# Side-chain substitutions in a minibinder against phosphopantetheinyl transferase

The target is a phosphopantetheinyl transferase from Pedobacter.

Target sequence: MRLAGNDIVDLQLAAKESNWMRKGYLQKICSEKEQMLIEESKQPNQLVWLFWSMKEAAYKVHSRKTGQRIYAPASLETTIQTLNPGYSTGFVSVENCIYHTQSKLNGEMIHSLAAPKQSLLKEIEVIISFHQNGIYPDYACTNPHSVSHHGVYLALIYL

Starting minibinder sequence: DDELEQKILQMIAKFYDMLAKMAGDSPEAQEFANSIYPTLADELEKVADEITPETYPEIAKMFQEMMAEFYPEFLELLKKVRQ

Predicted starting complex, target first:
């Protein structure tokens, strides 16, 4: 069974919706290792939302695969292998399962993909579109494998 | 078997974590570690359907042997970049 997940973050909207610098916030969504990496980062805001989107994408796959839900994002562990301008690779550990990730970044948004198979990430068609009013077209007839939207961004993935 | 495949993938992930820690700030050593993980994960994907409780010990040993072959190459790289 071919499973993939995605998550998109509108970085401007995320900054308005969340103050991750508040005491205790990172402890609820990030592991201790991730918190240390954020403290050391020259772009901590980007890193916070990269970790978040990786976990959300991976959890979509894990929830579909197992039928279970996990409510504690801090218990998911992310690993970033590469972080280049515009692109990141890594994996997420969820309840003894590893999910491979690839992410696209551009300073305005972050889009993360997750899959249980490395080869599946290469086969995913990704369509990201901009919608100034946050009013998205009716995409249901195109039968996307996974859908994510946030703020002005709509992300559709197809297998 | 998904559980047995995941055990091997966890072994690969732990090997990567060890290499990444040893690599420290070295871009060359980090790049080596980053190339090993997808290589081993792709090899695992190729044999995943063959993994059963009966075949698991042999397949797991094969991955341990592949890691054991990469490790000396990594150590030689670390010696070069630290000179």
């Amino acid at each position: 069974m071919r499973l993939a997940g995605n998550d998109i973050v509108d970085l401007q909207l995320a900054a308005k919706e969340s103050n991750w610098m508040r005491k205790g916030y990172l402890q609820k969504i990030c592991s201790e290792k991730e918190q240390m990496l954020i403290e050391e980062s020259k772009q901590p805001n980007q890193l916070v939302w990269l970790f978040w989107s990786m976990k959300e994408a991976a959890y979509k796959v894990h929830s579909r695969k197992t039928g279970q839900r996990i409510y504690a994002p801090a218990s998911l562990e992310t690993t970033i292998q590469t972080l280049n301008p515009g692109y990141s690779t890594g994996f997420v550990s969820v309840e003894n399962c590893i999910y491979h990730t690839q992410s696209k970044l551009n300073g305005e948004m972050i889009h993360s993909l997750a899959a249980p198979k490395q080869s599946l990430l290469k086969e995913i068609e990704v369509i990201i579109s901009f919608h100034q009013n946050g009013i998205y077209p009716d995409y249901a007839c195109t039968n996307p494998h996974s859908v994510s939207h946030h703020g002005v961004y709509l992300a559709l993935i197809y297998l | 078997d998904d559980e047995l495949e995941q055990k091997i993938l966890q072994m690969i992930a732990k090997f990567y974590d060890m290499l990444a820690k040893m690599a420290g700030d070295s871009p060359e050593a980090q790049e080596f570690a980053n190339s090993i993980y997808p290589t081993l994960a792709d090899e695992l994907e190729k044999v995943a359907d063959e993994i059963t409780p009966e075949t698991y010990p042999e397949i797991a040993k094969m991955f341990q042997e592949m890691m054991a072959e990469f490790y000396p190459e990594f150590l030689e790289l670390l010696k070069k970049v630290r000179q």

All structures and effects described here are computed by a prediction model rather than measured, and real binding may differ.

## Along binder helices 1 and 2

The first variant combines E5D in binder helix 1 with N34L in helix 2. The starting design, which serves as the baseline, has no reliably placed pose, so neither original residue has known partners. Placed in the baseline, the pair shifts predicted binding unfavorably. The variant's pose is equally unresolved, leaving no contacts to explain the decline.

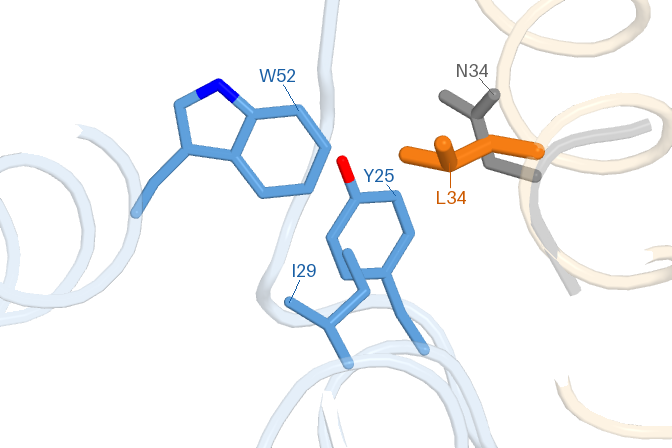
N34L near target Y25, I29 and W52, with the old binder laid onto the new pose, the old side chain in gray, the new one in orange and target residues in blue. Throughout, dashed lines are the polar contacts of just the one model drawn; the text counts only contacts that most of the models share.

E45Q removes the charge from a helix 2 glutamate whose partners are likewise undefined. For this variant, the interface is predicted to bind worse. Its placement remains uncertain, so the cause is unclear, and the glutamate stays.

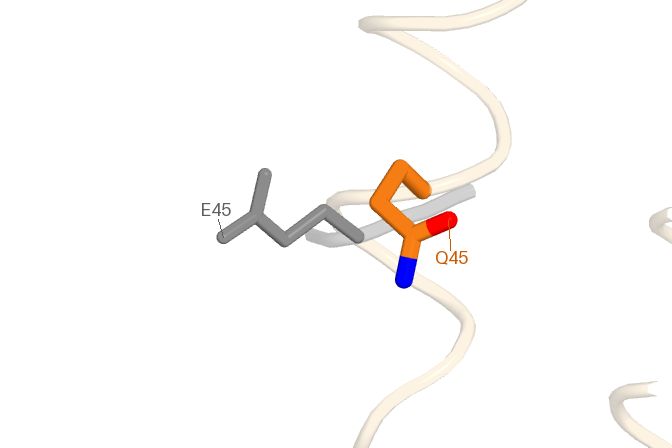
E45Q, with the old binder laid onto the new pose and no target residue close enough to draw.

Q6L and L9W make one helix 1 position hydrophobic and enlarge another, neither having assignable contacts. Predicted affinity after these substitutions is reduced. Again no dependable pose emerges to suggest why, and the starting design remains the baseline.

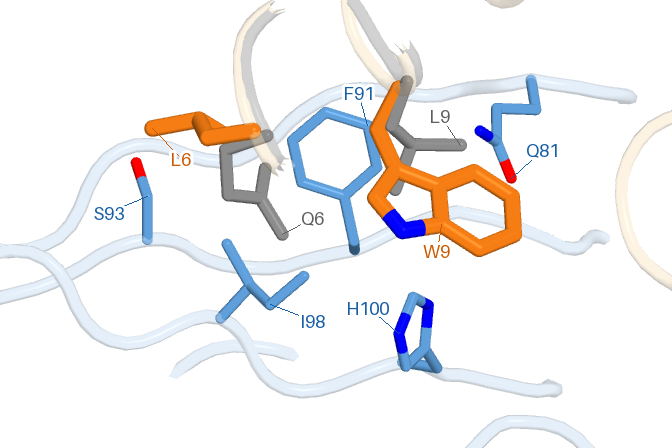
Q6L and L9W near target Q81, F91, I98 and H100, with the old binder laid onto the new pose.

The next variant pairs K14R in helix 1 with A41V in helix 2, also at positions without defined partners. Versus the baseline, it is predicted to bind far better, and both substitutions are carried forward. The binder now has a defined pose, in which V41 rests against target H100 and Q118 while R14 makes no persistent contact with the target. Valine's branched side chain plausibly fills space that alanine leaves empty, although the two substitutions are not tested apart.

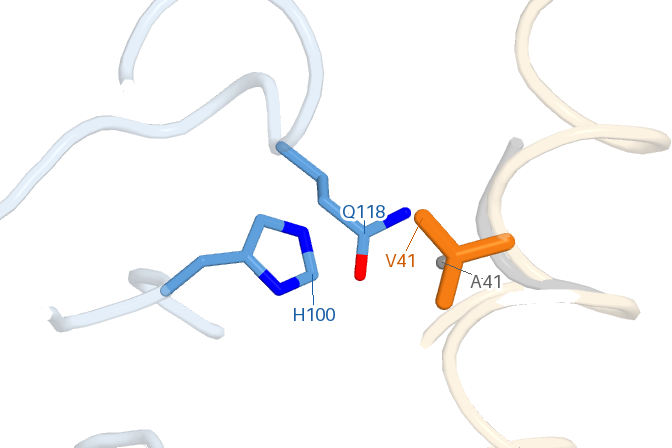
A41V beside target H100 and Q118.

## Around target Q118 and F91

P38D and V47I both alter binder helix 2. In the baseline, the backbone of P38 hydrogen-bonds to target Q118, whereas V47 has no lasting contact. The comparison with the baseline gives a far worse prediction, and the pair is discarded. The defined pose is lost. A new charge near the interface or extra bulk at position 47 could be responsible, but the effects cannot be separated.

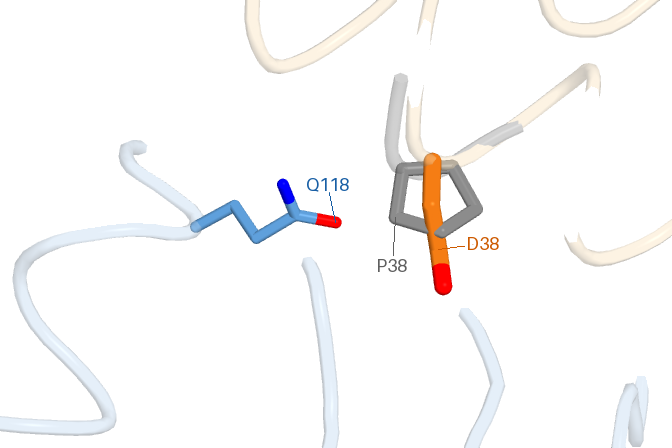
P38D near target Q118, with the variant laid onto the earlier design's pose.

E45L replaces a glutamate that now lies against target K117 and Q118 and hydrogen-bonds to the backbone of Q118 and S119, as well as to the S119 side chain. Introduced into the baseline, it shifts predicted binding strongly for the worse and is not kept. The model can no longer place the binder with confidence. Leucine cannot accept hydrogen bonds, so it probably removes a polar anchor. The earlier decline with glutamine, though seen without a defined pose, suggests that the charge matters too.

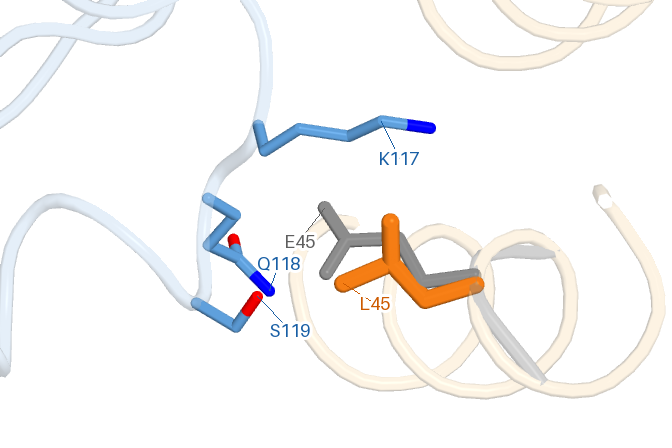
E45L near target K117, Q118 and S119, with the variant laid onto the earlier design's pose.

D2E and A13R lengthen side chains in helix 1, where binder D2 forms a salt bridge with target K65 and binder A13 sits against target F91 and I98. For this variant, the modelled interface binds far worse, and the baseline stands. No trustworthy pose remains. D2E preserves the charge, so the likelier cause is a long, charged arginine crowding a hydrophobic spot that accommodates a methyl group, though this is not isolated.

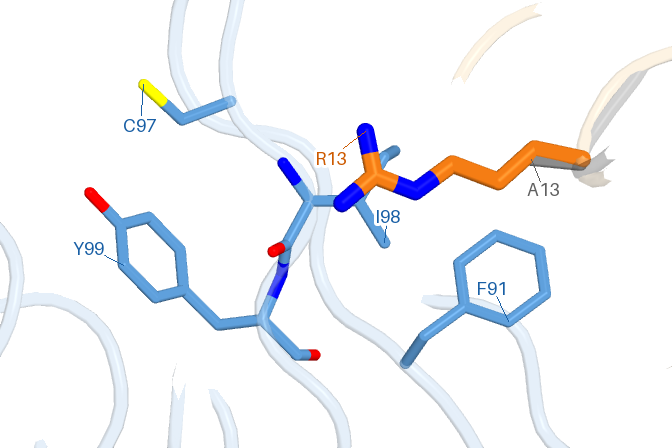
A13R near target F91, C97, I98 and Y99, with the variant laid onto the earlier design's pose.

D17Q changes a helix 1 aspartate that only grazes target T79 and F91. Predicted affinity after this substitution is improved, and it enters the baseline. Q17 hydrogen-bonds to T79 and lies against F91. The additional methylene probably brings the amide within reach of the threonine, while a neutral side chain is a better neighbor for an aromatic ring than a carboxylate.

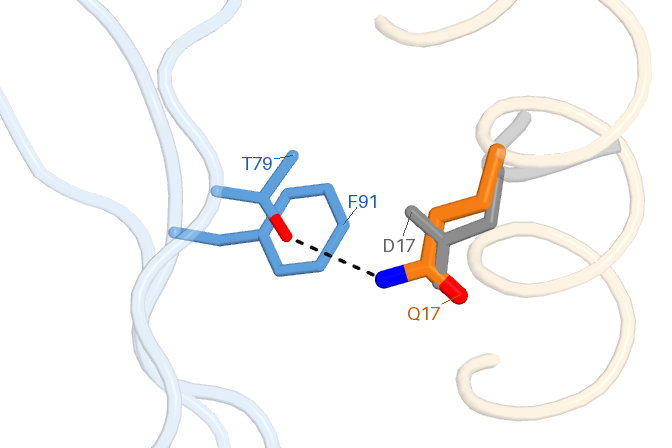
D17Q beside target T79 and F91.

## Binder helix 3 and the face toward target T79 to H100

F70Y adds a hydroxyl to a helix 3 phenylalanine that has no sustained contact with the target. Versus the baseline, it is expected to bind about equally well and is not adopted. Y70 also stays clear of the target, consistent with a conservative change outside the interface.

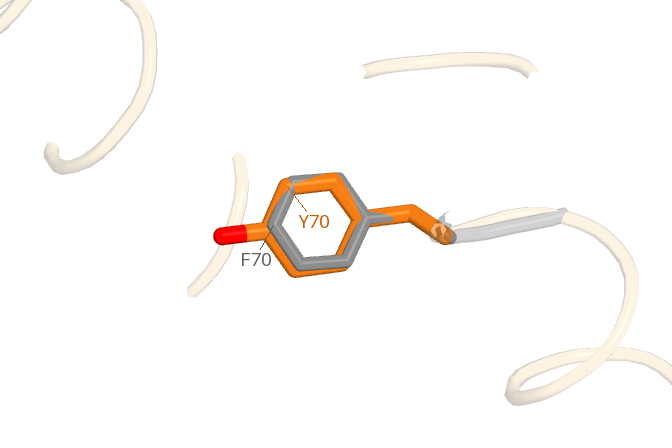
F70Y, with no target residue close enough to draw.

Y16L replaces a helix 1 tyrosine that spans target T79, Q81 and F91. Set against the baseline, the predicted result is far worse, so the tyrosine is retained. L16 reaches only F91, and the neighboring binder Q17 loses its own packing with that ring. Hydrophobicity alone seems insufficient here: the broad aromatic side chain probably covers a surface that leucine cannot, and may help position its neighbor.

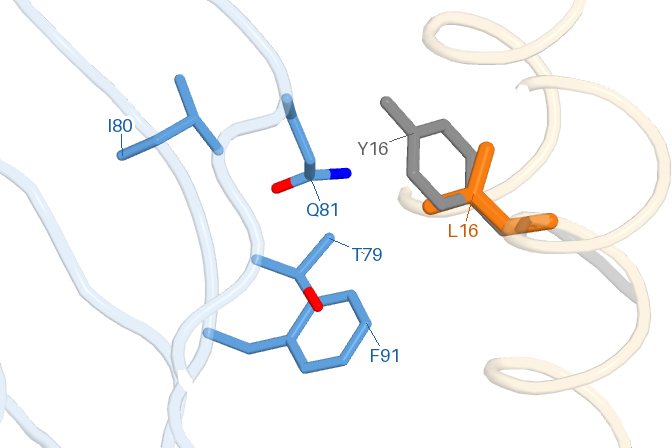
Y16L beside target T79, I80, Q81 and F91.

V41Q and D42M alter adjacent helix 2 residues, of which V41 contacts target H100 and Q118 and D42 merely brushes Q118. Placed in the baseline, they shift computed binding very unfavorably and are dropped. The pose becomes indeterminate. A longer, polar glutamine may fit poorly where the compact valine sits, but the methionine could also contribute.

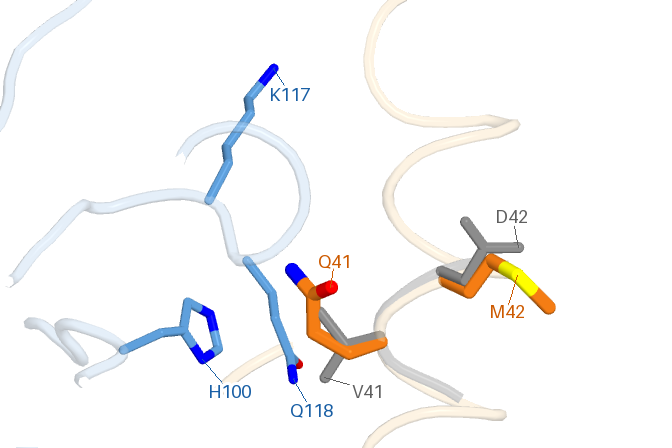
V41Q and D42M near target H100, K117 and Q118, with the variant laid onto the earlier design's pose.

## Binder helices 2 and 3 and the target segment N96 to H100

P27K and P38S replace two prolines in helix 2. P27 makes no stable contact with the target, while P38 has the backbone hydrogen bond to target Q118. For this variant, the interface is predicted to bind better, and both substitutions join the baseline. K27 remains away from the target and S38 touches Q118 only lightly, so direct contacts do not account for the gain. Removing prolines may let the helix form more regularly. The hydrogen bond at position 38 appears dispensable, which makes its loss an unlikely explanation for the earlier P38D and V47I result.

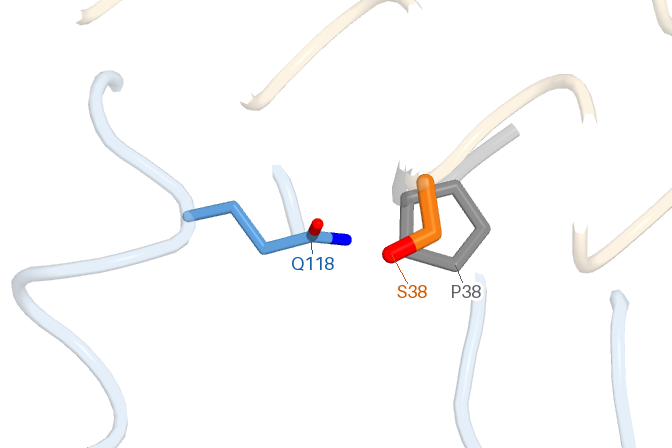
P38S beside target Q118.

Q6L is now tried alone. In the baseline, binder Q6 lies against target C97 and hydrogen-bonds to the backbone of target I98. Predicted affinity after the substitution is reduced, and the glutamine stays. L6 keeps the C97 contact but cannot form the hydrogen bond, and along helix 1, L9, A13 and Q17 lose their packing with target H100, I98 and F91, respectively. Helix 2 gains hydrogen bonds, from N34 to target T82 and from D42 and the S38 backbone to target Q118, but these apparently do not compensate. The glutamine may therefore hold helix 1 in register against the target.

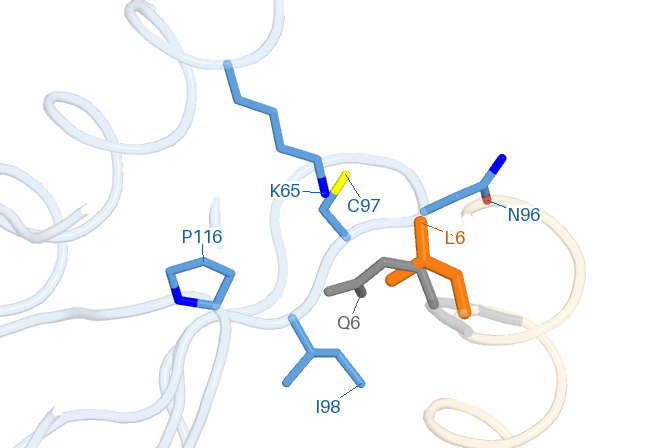
Q6L beside target K65, N96, C97, I98 and P116.

E73K reverses the charge of a helix 3 residue with no regular contact with the target. Versus the baseline, it is predicted to bind better and is carried forward. K73 forms no lasting contact either, so the interface offers no direct explanation. An effect on the acidic binder's overall charge or helix stability is possible.

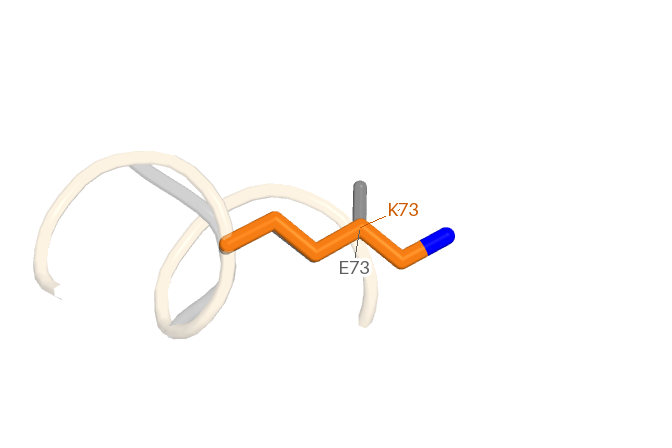
E73K, with no target residue close enough to draw.

## Between target Q81 and Q118

A13T and V41T place threonine at two binder positions, where A13 contacts target F91 and I98 and V41 contacts target H100 and Q118. Compared with the baseline, the prediction is far worse, and neither is kept. T13 retains only F91, and T41 barely reaches its former partners. Binder Q17 also loses its interactions with target T79 and F91, and binder Y37 its hydrogen bond to target H100. Added bulk at position 13 may push the helix away, while at position 41 a hydroxyl replaces one of valine's packing methyl groups. Either change could loosen the interface.

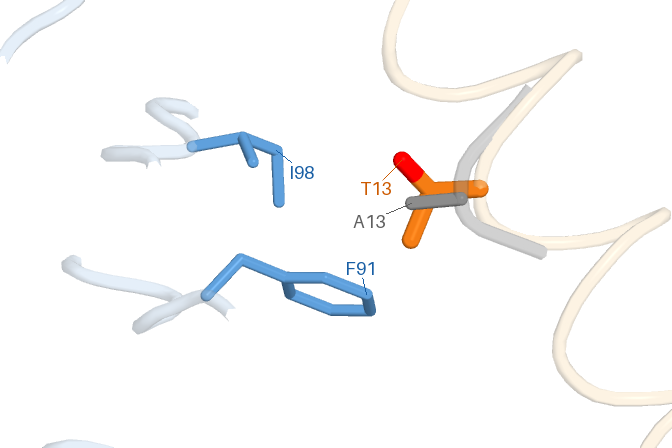
A13T beside target F91 and I98.

N34S and V41S shorten two helix 2 side chains. Binder N34 rests against target Q81 and hydrogen-bonds to its backbone, while V41 has its contacts with target H100 and Q118. Introduced into the baseline, the pair shifts predicted binding unfavorably and is set aside. S34 only skims target Q81 and T82, and S41 keeps Q118 but loses H100. New hydrogen bonds from binder S38 and D42 to Q118 do not appear to offset this. Serine is probably too short at one or both positions.

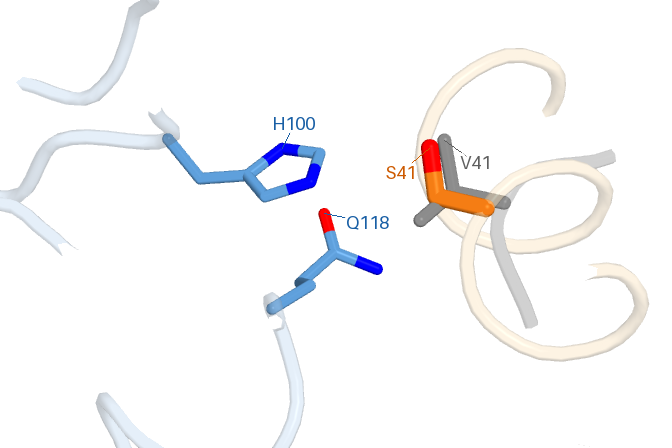
V41S beside target H100 and Q118.

## The resulting interface

The best design carries K14R, D17Q, P27K, P38S, A41V and E73K. It is predicted to bind far better than the starting design, with a confidently modelled interface.

Final sequence: DDELEQKILQMIARFYQMLAKMAGDSKEAQEFANSIYSTLVDELEKVADEITPETYPEIAKMFQEMMAEFYPKFLELLKKVRQ

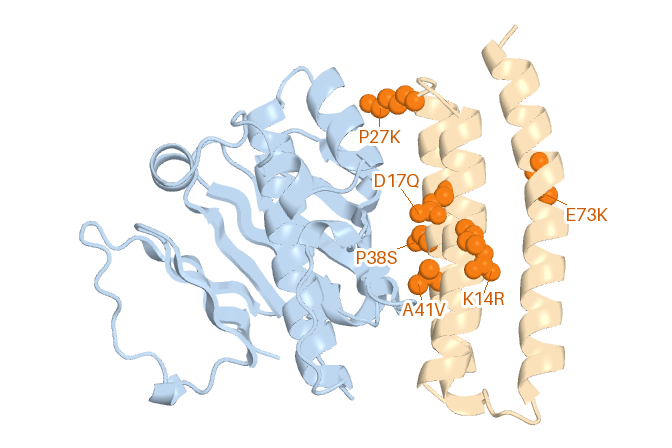
The whole final complex, with the target in pale blue, the binder in pale orange and the side chains that differ from the start as orange spheres.

The predictions favor a binder that lays two helices across target F91, I98 and H100, with polar anchors around them. On binder helix 1, they favor a small alanine at position 13, a broad aromatic tyrosine at 16, and glutamines at 6 and 17 that reach the target's I98 backbone and T79. Binder L9 adds packing against target I98 and H100, Q10 hydrogen-bonds to the target's N96 backbone, and E5 forms a salt bridge with target K117, although none is varied alone.

On binder helix 2, the predictions favor a compact hydrophobic valine at 41 and a glutamate at 45 that binds the target's Q118 and S119. Asparagine at 34 reaches the target's Q81 backbone, and Y37, never substituted, bridges target Q81, F91 and H100.

The substitutions to avoid are leucine in place of the hydrogen-bonding side chains at 6 and 45 or of the aromatic ring at 16. On the evidence of paired substitutions only, larger residues at 13 and polar residues at 41 are also disfavored. Replacing the helix 2 prolines together and placing lysine at 73 are favored, for reasons the contacts do not reveal.